# Interface chemistry of a minibinder against a DUF2911 domain-containing protein

The target is a DUF2911 domain-containing protein from Acidobacteriota, or possibly one domain of it: MKKILLATVLGCCALGAAAQTMSTTHMTQEKDKQGAALPSPRMETSAMLGKAKITISYGSPSIKGREMSTLVPTGKIWRLGANEATSLTSSGDLMIGTQHVPAGSYTLFIMPTETGWMLAINKQTGQWGLTYDESQDLGRTPLKSATLPSSQEKLSISIEDIKGGMGQLHIKWGTVNASTMIMAH

The starting design is an 89-residue minibinder: GEGVDFLDEEDMEDLADIFVAEFRRAFPRGSDAEALRRFRREFARRVARALGVKFSEAEEEELFERLERALRRRPEYRDVVRRFFRALR

Predicted complex (target, then binder):
């Protein structure tokens, strides 16, 4: 019962409690400059944490039989997505893991380490996902690692277990489920 | 209320990490008991605000008892247990 607190949202949202306990995600097809469909769709994940509105926009690549060690190599910054850089916008100040994040817009990257993934929160916005300027990092926070019961083909980023202004930011791809608390304050 | 009951063990592990990070930032060298009590109260207020509740005195005590247990399971946090929890007893 503690993880399932029903919100009193009436109407078309019979799953209103689930929506208040989990982010929602909308997918759009991305196209190149010639109008052809890009292989990775654009995902927009959103949630309310208390009064803070959080939006995460990312390209969702598929593994397509490649090795995760090649896609996300230890010691090399990873774009956490496809195409344009993964963005985070928040209308309120946050704690993401141990990192204080003022209201605003950022891009997200992963630094894979021997002991797990670090989330890097970067002040540059609007860049292509392969552009990473470490001098623009606001900060970094470690993510907890768990193993998914089966490989997840497409990258997903979600906020789960929402309780008021607290939730769990999840990044899932392959067999990795990386997570940390995200809290509005 | 019952705001502390919304916090499961995963939440407590995360809050422990946040607490330690904030404590080390606030008190890199040392502290006195009044400063520690103020930090304790401010941290509890932040957690309560995030949950959308107010903590009673008993709920605040429960929060910190659970935080202390979480920290004690983590050898890397032994210094914080000594400098904060033991120091306030």
């Amino acid at each position: 019962m503690k993880k399932i607190l029903l919100a009193t949202v009436l109407g078309c949202c019979a799953l209103g409690a689930a929506a208040q306990t989990m982010s929602t995600t909308h997918m759009t097809q991305e196209k190149d400059k010639q109008g052809a469909a890009l292989p990775s769709p654009r995902m927009e994940t959103s949630a309310m944490l208390g009064k803070a509105k959080i939006t995460i926009s990312y390209g969702s690549p598929s593994i397509k039989g490649r090795e995760m060690s090649t896609l996300v190599p230890t010691g090399k910054i990873w774009r956490l997505g496809a195409n344009e850089a993964t963005s985070l916008t928040s209308s309120g100040d946050l704690m993401i893991g141990t990192q204080h994040v003022p209201a605003g817009s950022y891009t997200l990257f992963i630094m894979p380490t021997e002991t797990g993934w670090m989330l890097a929160i970067n002040k540059q916005t609007g860049q292509w996902g392969l552009t990473y300027d470490e001098s623009q990092d606001l900060g970094r926070t470690p993510l907890k690692s768990a193993t998914l019961p089966s490989s997840q083909e497409k990258l997903s980023i979600s906020i789960e277990d929402i309780k008021g202004g607290m939730g769990q930011l999840h990044i899932k791809w392959g067999t990795v489920n990386a997570s940390t608390m995200i809290m509005a304050h | 209320g019952e705001g502390v009951d919304f916090l499961d063990e995963e939440d407590m592990e995360d809050l422990a990490d946040i607490f330690v990070a904030e404590f080390r930032r606030a008190f890199p060298r040392g502290s006195d008991a009044e400063a520690l009590r103020r930090f304790r109260r401010e941290f509890a207020r932040r957690v309560a605000r995030a949950l959308g509740v107010k903590f009673s005195e008993a709920e605040e005590e429960e929060l910190f008892e659970r935080l202390e247990r979480a920290l004690r399971r983590r050898p890397e946090y032994r210094d914080v247990v000594r400098r904060f929890f033991r120091a306030l007893r």

The site spans strands and loops of the target and includes four methionines, Met95, Met166, Met181 and Met183, alongside Lys144 and Lys163. The binder meets it mainly with its second and third helices. All structures and changes in binding described here come from computation, not measurement.

Each variant is built on the best design so far, the incumbent, and compared with it. Residues below belong to the binder unless assigned to the target.

## 1. Positions 32 and 74

Serine in place of Asp32, with lysine in place of Arg74, is predicted to boost binding. Neither loop position holds a lasting contact with the target before or after, so the interface offers no explanation. Both edits are carried forward.

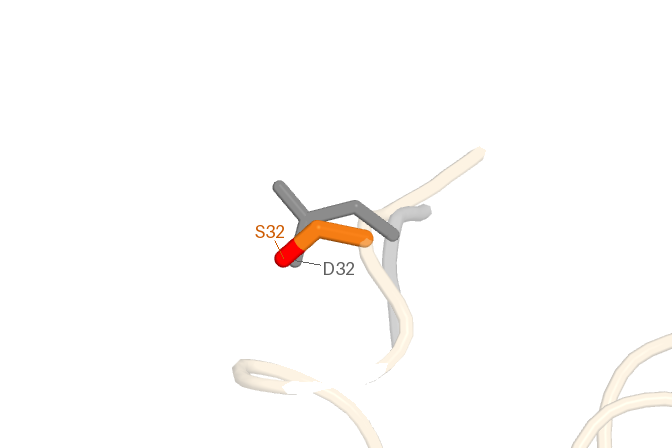
Serine in place of Asp32, with the old side chain gray and the new one orange; target residues, blue in the other close-ups, are too distant to appear. Here and below, any dashes link polar atoms that lie close in one sampled model; the text goes by what most predictions agree on, which may be fewer bonds.

## 2. Positions 11 and 21

Asparagine in place of Asp11 and glutamate in place of Ala21 give a predicted loss, and the incumbent stands. Both lie in helix 2. Residue 11 still rests on target Met181, but its salt bridge to target Lys163 becomes a hydrogen bond, while residue 21 stays against target Thr98. The missing charge pair is a plausible cause, although the glutamate may also contribute.

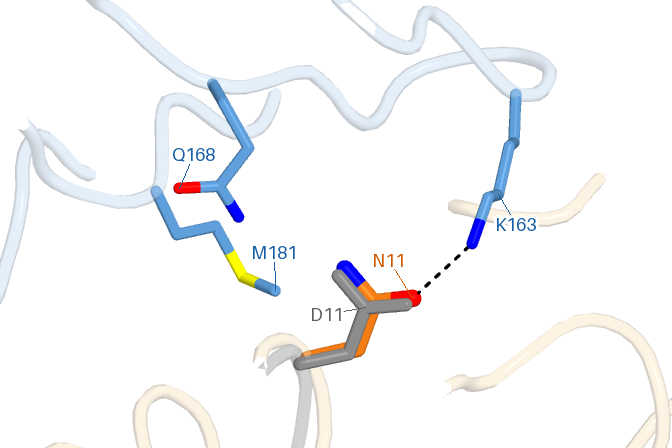
Asparagine in place of Asp11, beside target Lys163, Gln168 and Met181.

## 3. Positions 11 and 51

With arginine in place of Asp11 and methionine in place of Leu51, the design is far less likely to bind, by the model, and is set aside. No reliable bound arrangement emerges. Arginine might repel target Lys163, the aspartate's former partner, but disturbing the contact of Leu51, in helix 3, with target Met166 could also matter.

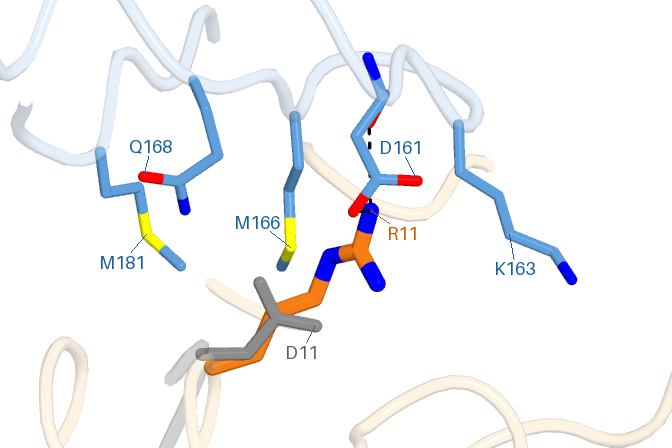
Arginine in place of Asp11, with target Asp161, Lys163, Met166, Gln168 and Met181.

## 4. Position 46

Methionine in place of Arg46 is expected to enhance affinity. From helix 3, the arginine only grazes target Met183 and His185, whereas methionine settles against both. A flexible, uncharged side chain probably suits these sulfur-bearing and aromatic surfaces better than one with a strongly hydrated tip. Met46 joins the incumbent.

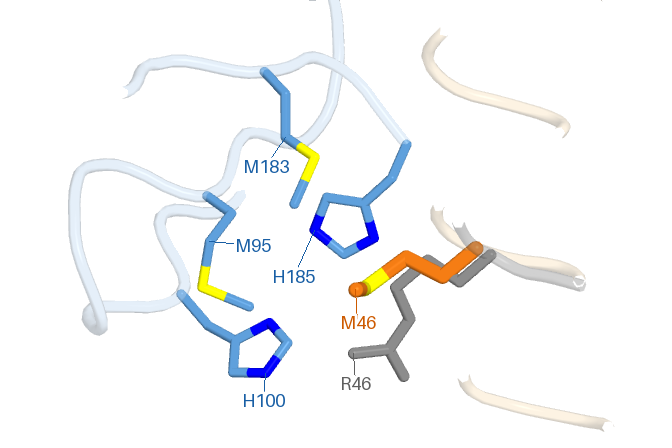
Methionine in place of Arg46, near target Met95, His100, Met183 and His185.

## 5. Positions 25 and 46

Histidine in place of Arg25, combined with glycine in place of Met46, is computed to be unfavorable, and neither is kept. Residue 25, in helix 2, gives up faint contacts with target Thr98 and His100. Glycine, having no side chain, leaves target Met183 and His185 without their partner, which seems the likelier cost.

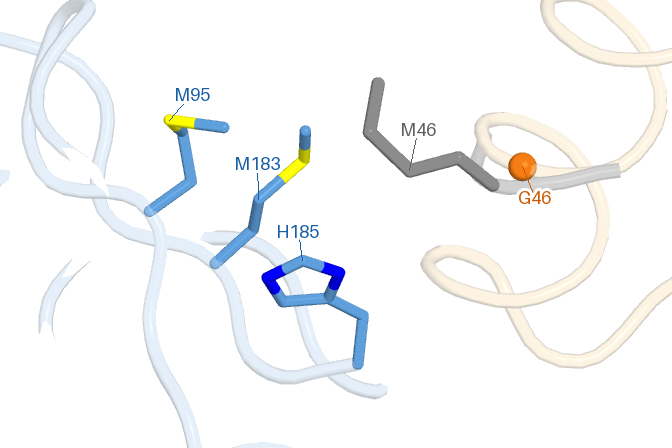
Glycine in place of Met46, with target Met95, Met183 and His185.

## 6. Positions 18 and 46

A large predicted loss follows from tyrosine in place of Ile18 and valine in place of Met46. Ile18, in helix 2, covers target Met95, Gly97 and Thr98; tyrosine instead meets target Met95, Met181 and Met183. Asp11 and Leu15 lose their hold on target Met181, suggesting that the ring crowds them out. The short valine, which only skims target Met183, may share the blame. The incumbent remains.

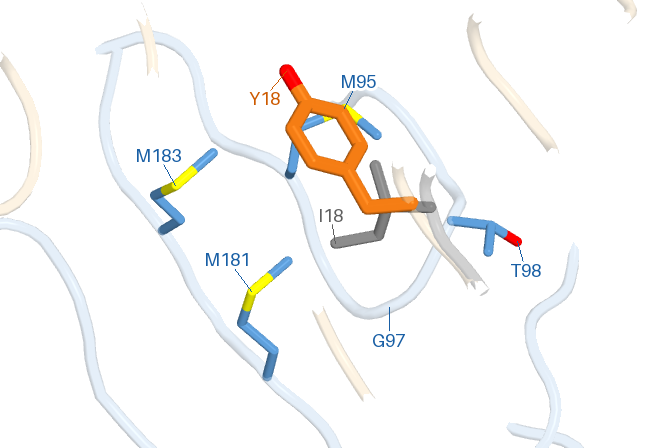
Tyrosine in place of Ile18, among target Met95, Gly97, Thr98, Met181 and Met183.

## 7. Positions 25 and 32

Lysine in place of Arg25 and aspartate in place of Ser32 leave predicted binding essentially unchanged and are not adopted. Lysine brushes target Thr98 and His100 as arginine does, and residue 32 stays off the interface. Since Asp32 returns at no evident cost, the first variant's gain may owe more to Lys74, though that edit is never tested alone.

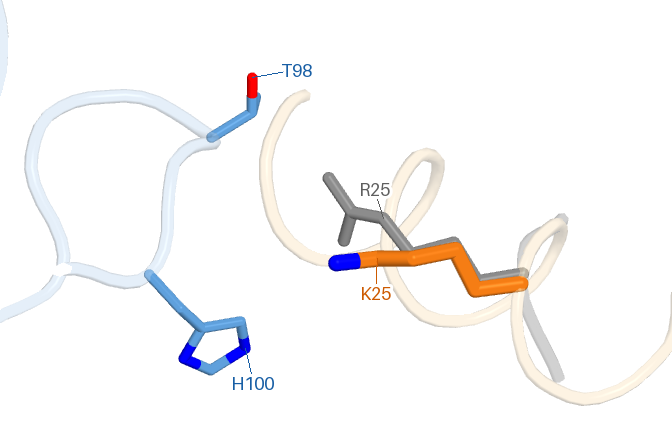
Lysine in place of Arg25, near target Thr98 and His100.

## 8. Positions 7 and 21

Lysine in place of Leu7, together with leucine in place of Ala21, is predicted to diminish binding sharply. The model cannot place this binder with confidence. In the incumbent, which is retained, the loop residue Leu7 lies on target Met166 and Ala21 on target Thr98. A charge against the methionine, extra bulk against the threonine, or both could be responsible.

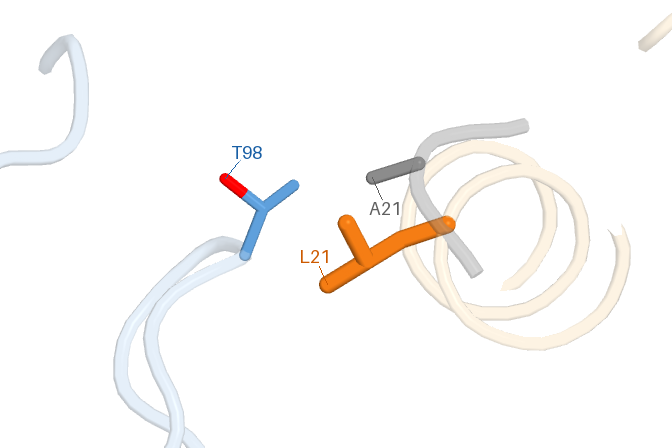
Leucine in place of Ala21, beside target Thr98.

## 9. Positions 22 and 47

Leucine in place of Glu22 and tyrosine in place of Val47 are expected to reduce affinity greatly, and both are discarded. Residue 22, in helix 2, trades a hydrogen bond and packing with target His100 for contact with target Thr98. In helix 3, tyrosine engages target Met166 and Met183, where valine scarcely reaches the former. Yet Leu7, Glu10 and Asp11 lose interactions with target Met166, Lys144 and Met181, respectively. Local gains in packing may come at the price of unseating the rest.

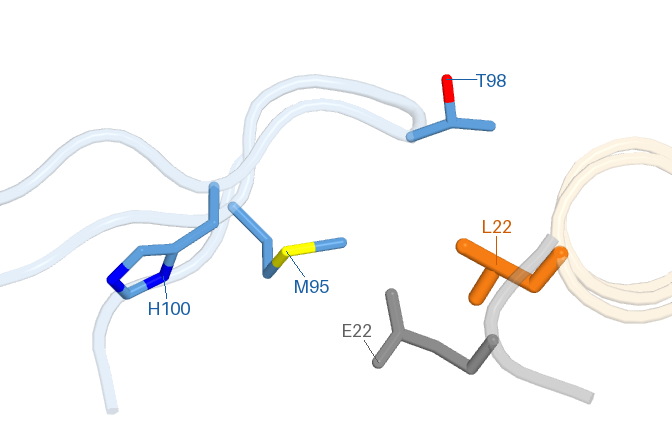
Leucine in place of Glu22, with target Met95, Thr98 and His100.

## 10. Positions 18 and 51

The pairing of glutamine in place of Ile18 with threonine in place of Leu51 is computed to be strongly unfavorable and is dropped. No dependable complex is obtained. Both edits put polar groups where nonpolar side chains meet target methionines, Met95 and Met166 respectively, so poorer hydrophobic packing is a reasonable inference.

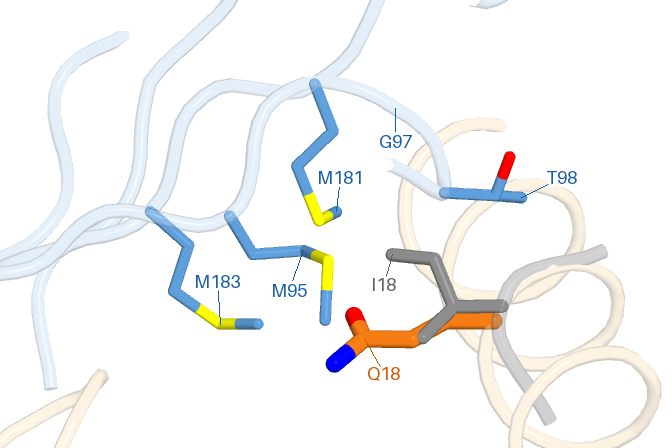
Glutamine in place of Ile18, with target Met95, Gly97, Thr98, Met181 and Met183.

## 11. Positions 8 and 11

Serine in place of Asp8 and glutamate in place of Asp11 are computed to be about neutral, so the incumbent holds. Loop residue 8 loses its salt bridge to target Lys163, but Glu11 preserves its own and still touches target Met181. Phe6 also gains contact with that lysine. Position 11 appears to accept either acid.

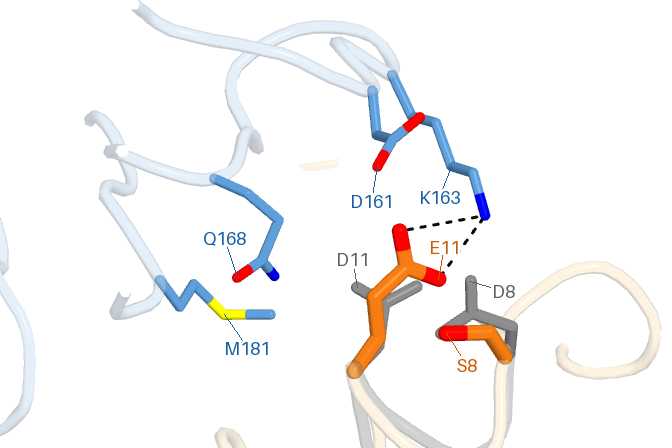
Glutamate in place of Asp11 and serine in place of Asp8, with target Asp161, Lys163, Gln168 and Met181.

## 12. Positions 21 and 22

Glutamate in place of Ala21 and histidine in place of Glu22 make the design less likely to bind, by the model, and are not retained. Residue 21 stays on target Thr98, residue 22 moves from target His100 to target Met95, and Met46 parts from target His185. Every enlargement of Ala21 so far accompanies a loss, though always with a second edit.

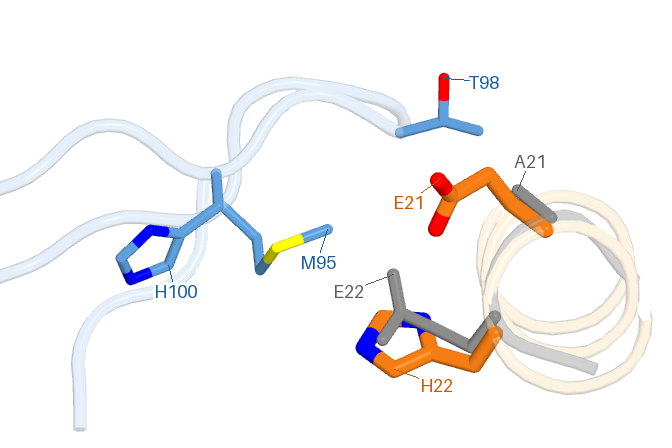
Histidine in place of Glu22 and glutamate in place of Ala21, near target Met95, Thr98 and His100.

## 13. Positions 22 and 25

With glutamine in place of Glu22 and asparagine in place of Arg25, expected affinity hardly moves, and the incumbent stays. Gln22 forfeits the hydrogen bond to target His100 and only brushes target Met95, which Ile18 ceases to cover. Asn25 makes no persistent contact. The interactions with target His100 therefore seem dispensable.

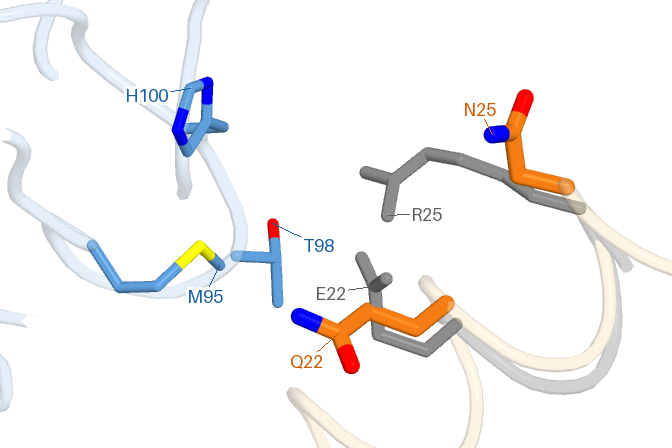
Glutamine in place of Glu22 and asparagine in place of Arg25, near target Met95, Thr98 and His100.

## 14. Position 11

Serine in place of Asp11 is predicted to diminish binding and is rejected. The salt bridge to target Lys163 and the packing on target Met181 fade to glancing contacts, and Phe6 loses its backbone hydrogen bond to that lysine. This single edit supports a preference for an acid here, consistent with the asparagine, arginine and glutamate variants.

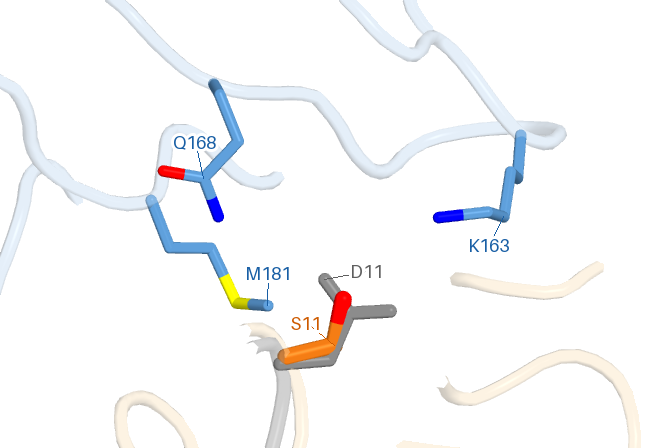
Serine in place of Asp11, beside target Lys163, Gln168 and Met181.

## 15. Positions 8 and 13

Threonine in place of Asp8 and serine in place of Glu13 yield a predicted gain, and both enter the incumbent. Target Lys163 loses its salt bridge with residue 8 and its hydrogen bond with the Phe6 backbone, but gains packing from Leu51. Residue 13, in helix 2, has no stable target contact in either form. These changes do not clearly account for the improvement.

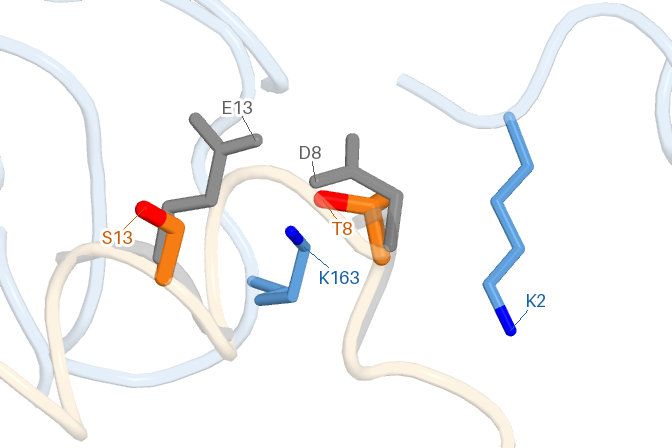
Threonine in place of Asp8 and serine in place of Glu13, with target Lys2 and Lys163.

## 16. Position 14

Asparagine in place of Asp14 is expected to reduce affinity, so the aspartate stays. This helix 2 residue keeps its hydrogen bond to target Gln168 and its contact with target Met181, but its salt bridge to target Lys144 becomes a hydrogen bond. Glu10 loses its bridge to the same lysine. New hydrogen bonds, from Ser13 to target Lys144 and from the Phe6 backbone to target Lys163, apparently cannot replace the charge pairing.

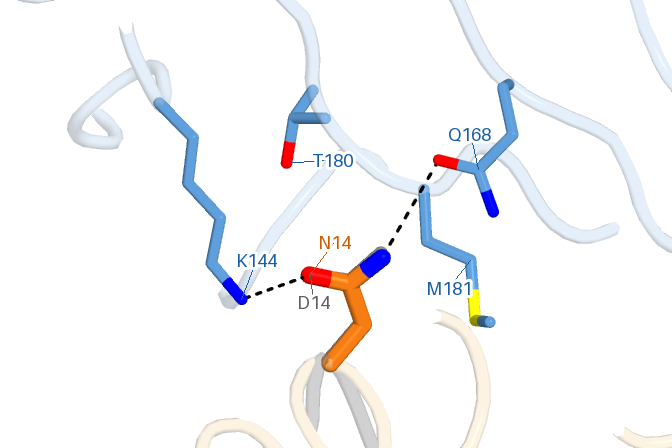
Asparagine in place of Asp14, with target Lys144, Gln168, Thr180 and Met181.

## The resulting design and the target's preferences

The best design overall is variant 15: GEGVDFLTEEDMSDLADIFVAEFRRAFPRGSSAEALRRFRREFARMVARALGVKFSEAEEEELFERLERALRRKPEYRDVVRRFFRALR

It differs from the start by Thr8, Ser13, Ser32, Met46 and Lys74. Together they give a large predicted gain, and the interface is modelled with confidence, although only Met46 is shown to help on its own.

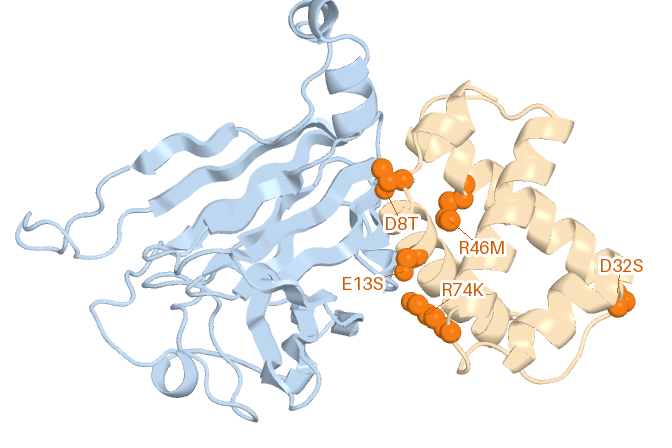
The final complex, with the target pale blue, the binder pale orange and side chains that differ from the start as orange spheres.

The predictions favor a binder that pairs the target's lysines with acids. Position 11 takes aspartate or glutamate opposite target Lys163, while Asp14, accompanied by Glu10, meets target Lys144. Not every salt bridge is needed, since the one from position 8 can be given up.

They also favor nonpolar side chains of moderate size over the target's methionines: Leu7 and Leu51 on target Met166, Leu15 on target Met181, Ile18 on target Met95, and Met46 on target Met183 and His185. Ala21 fits against target Thr98, and Ala50 adds a backbone hydrogen bond to target Gly165.

The clearest thing to avoid is removing the negative charge at position 11 or 14. On the weaker evidence of paired edits, the predictions also disfavor polar or charged residues at 7, 18 and 51, tyrosine at 18 or 47, larger side chains at 21, and short ones at 46.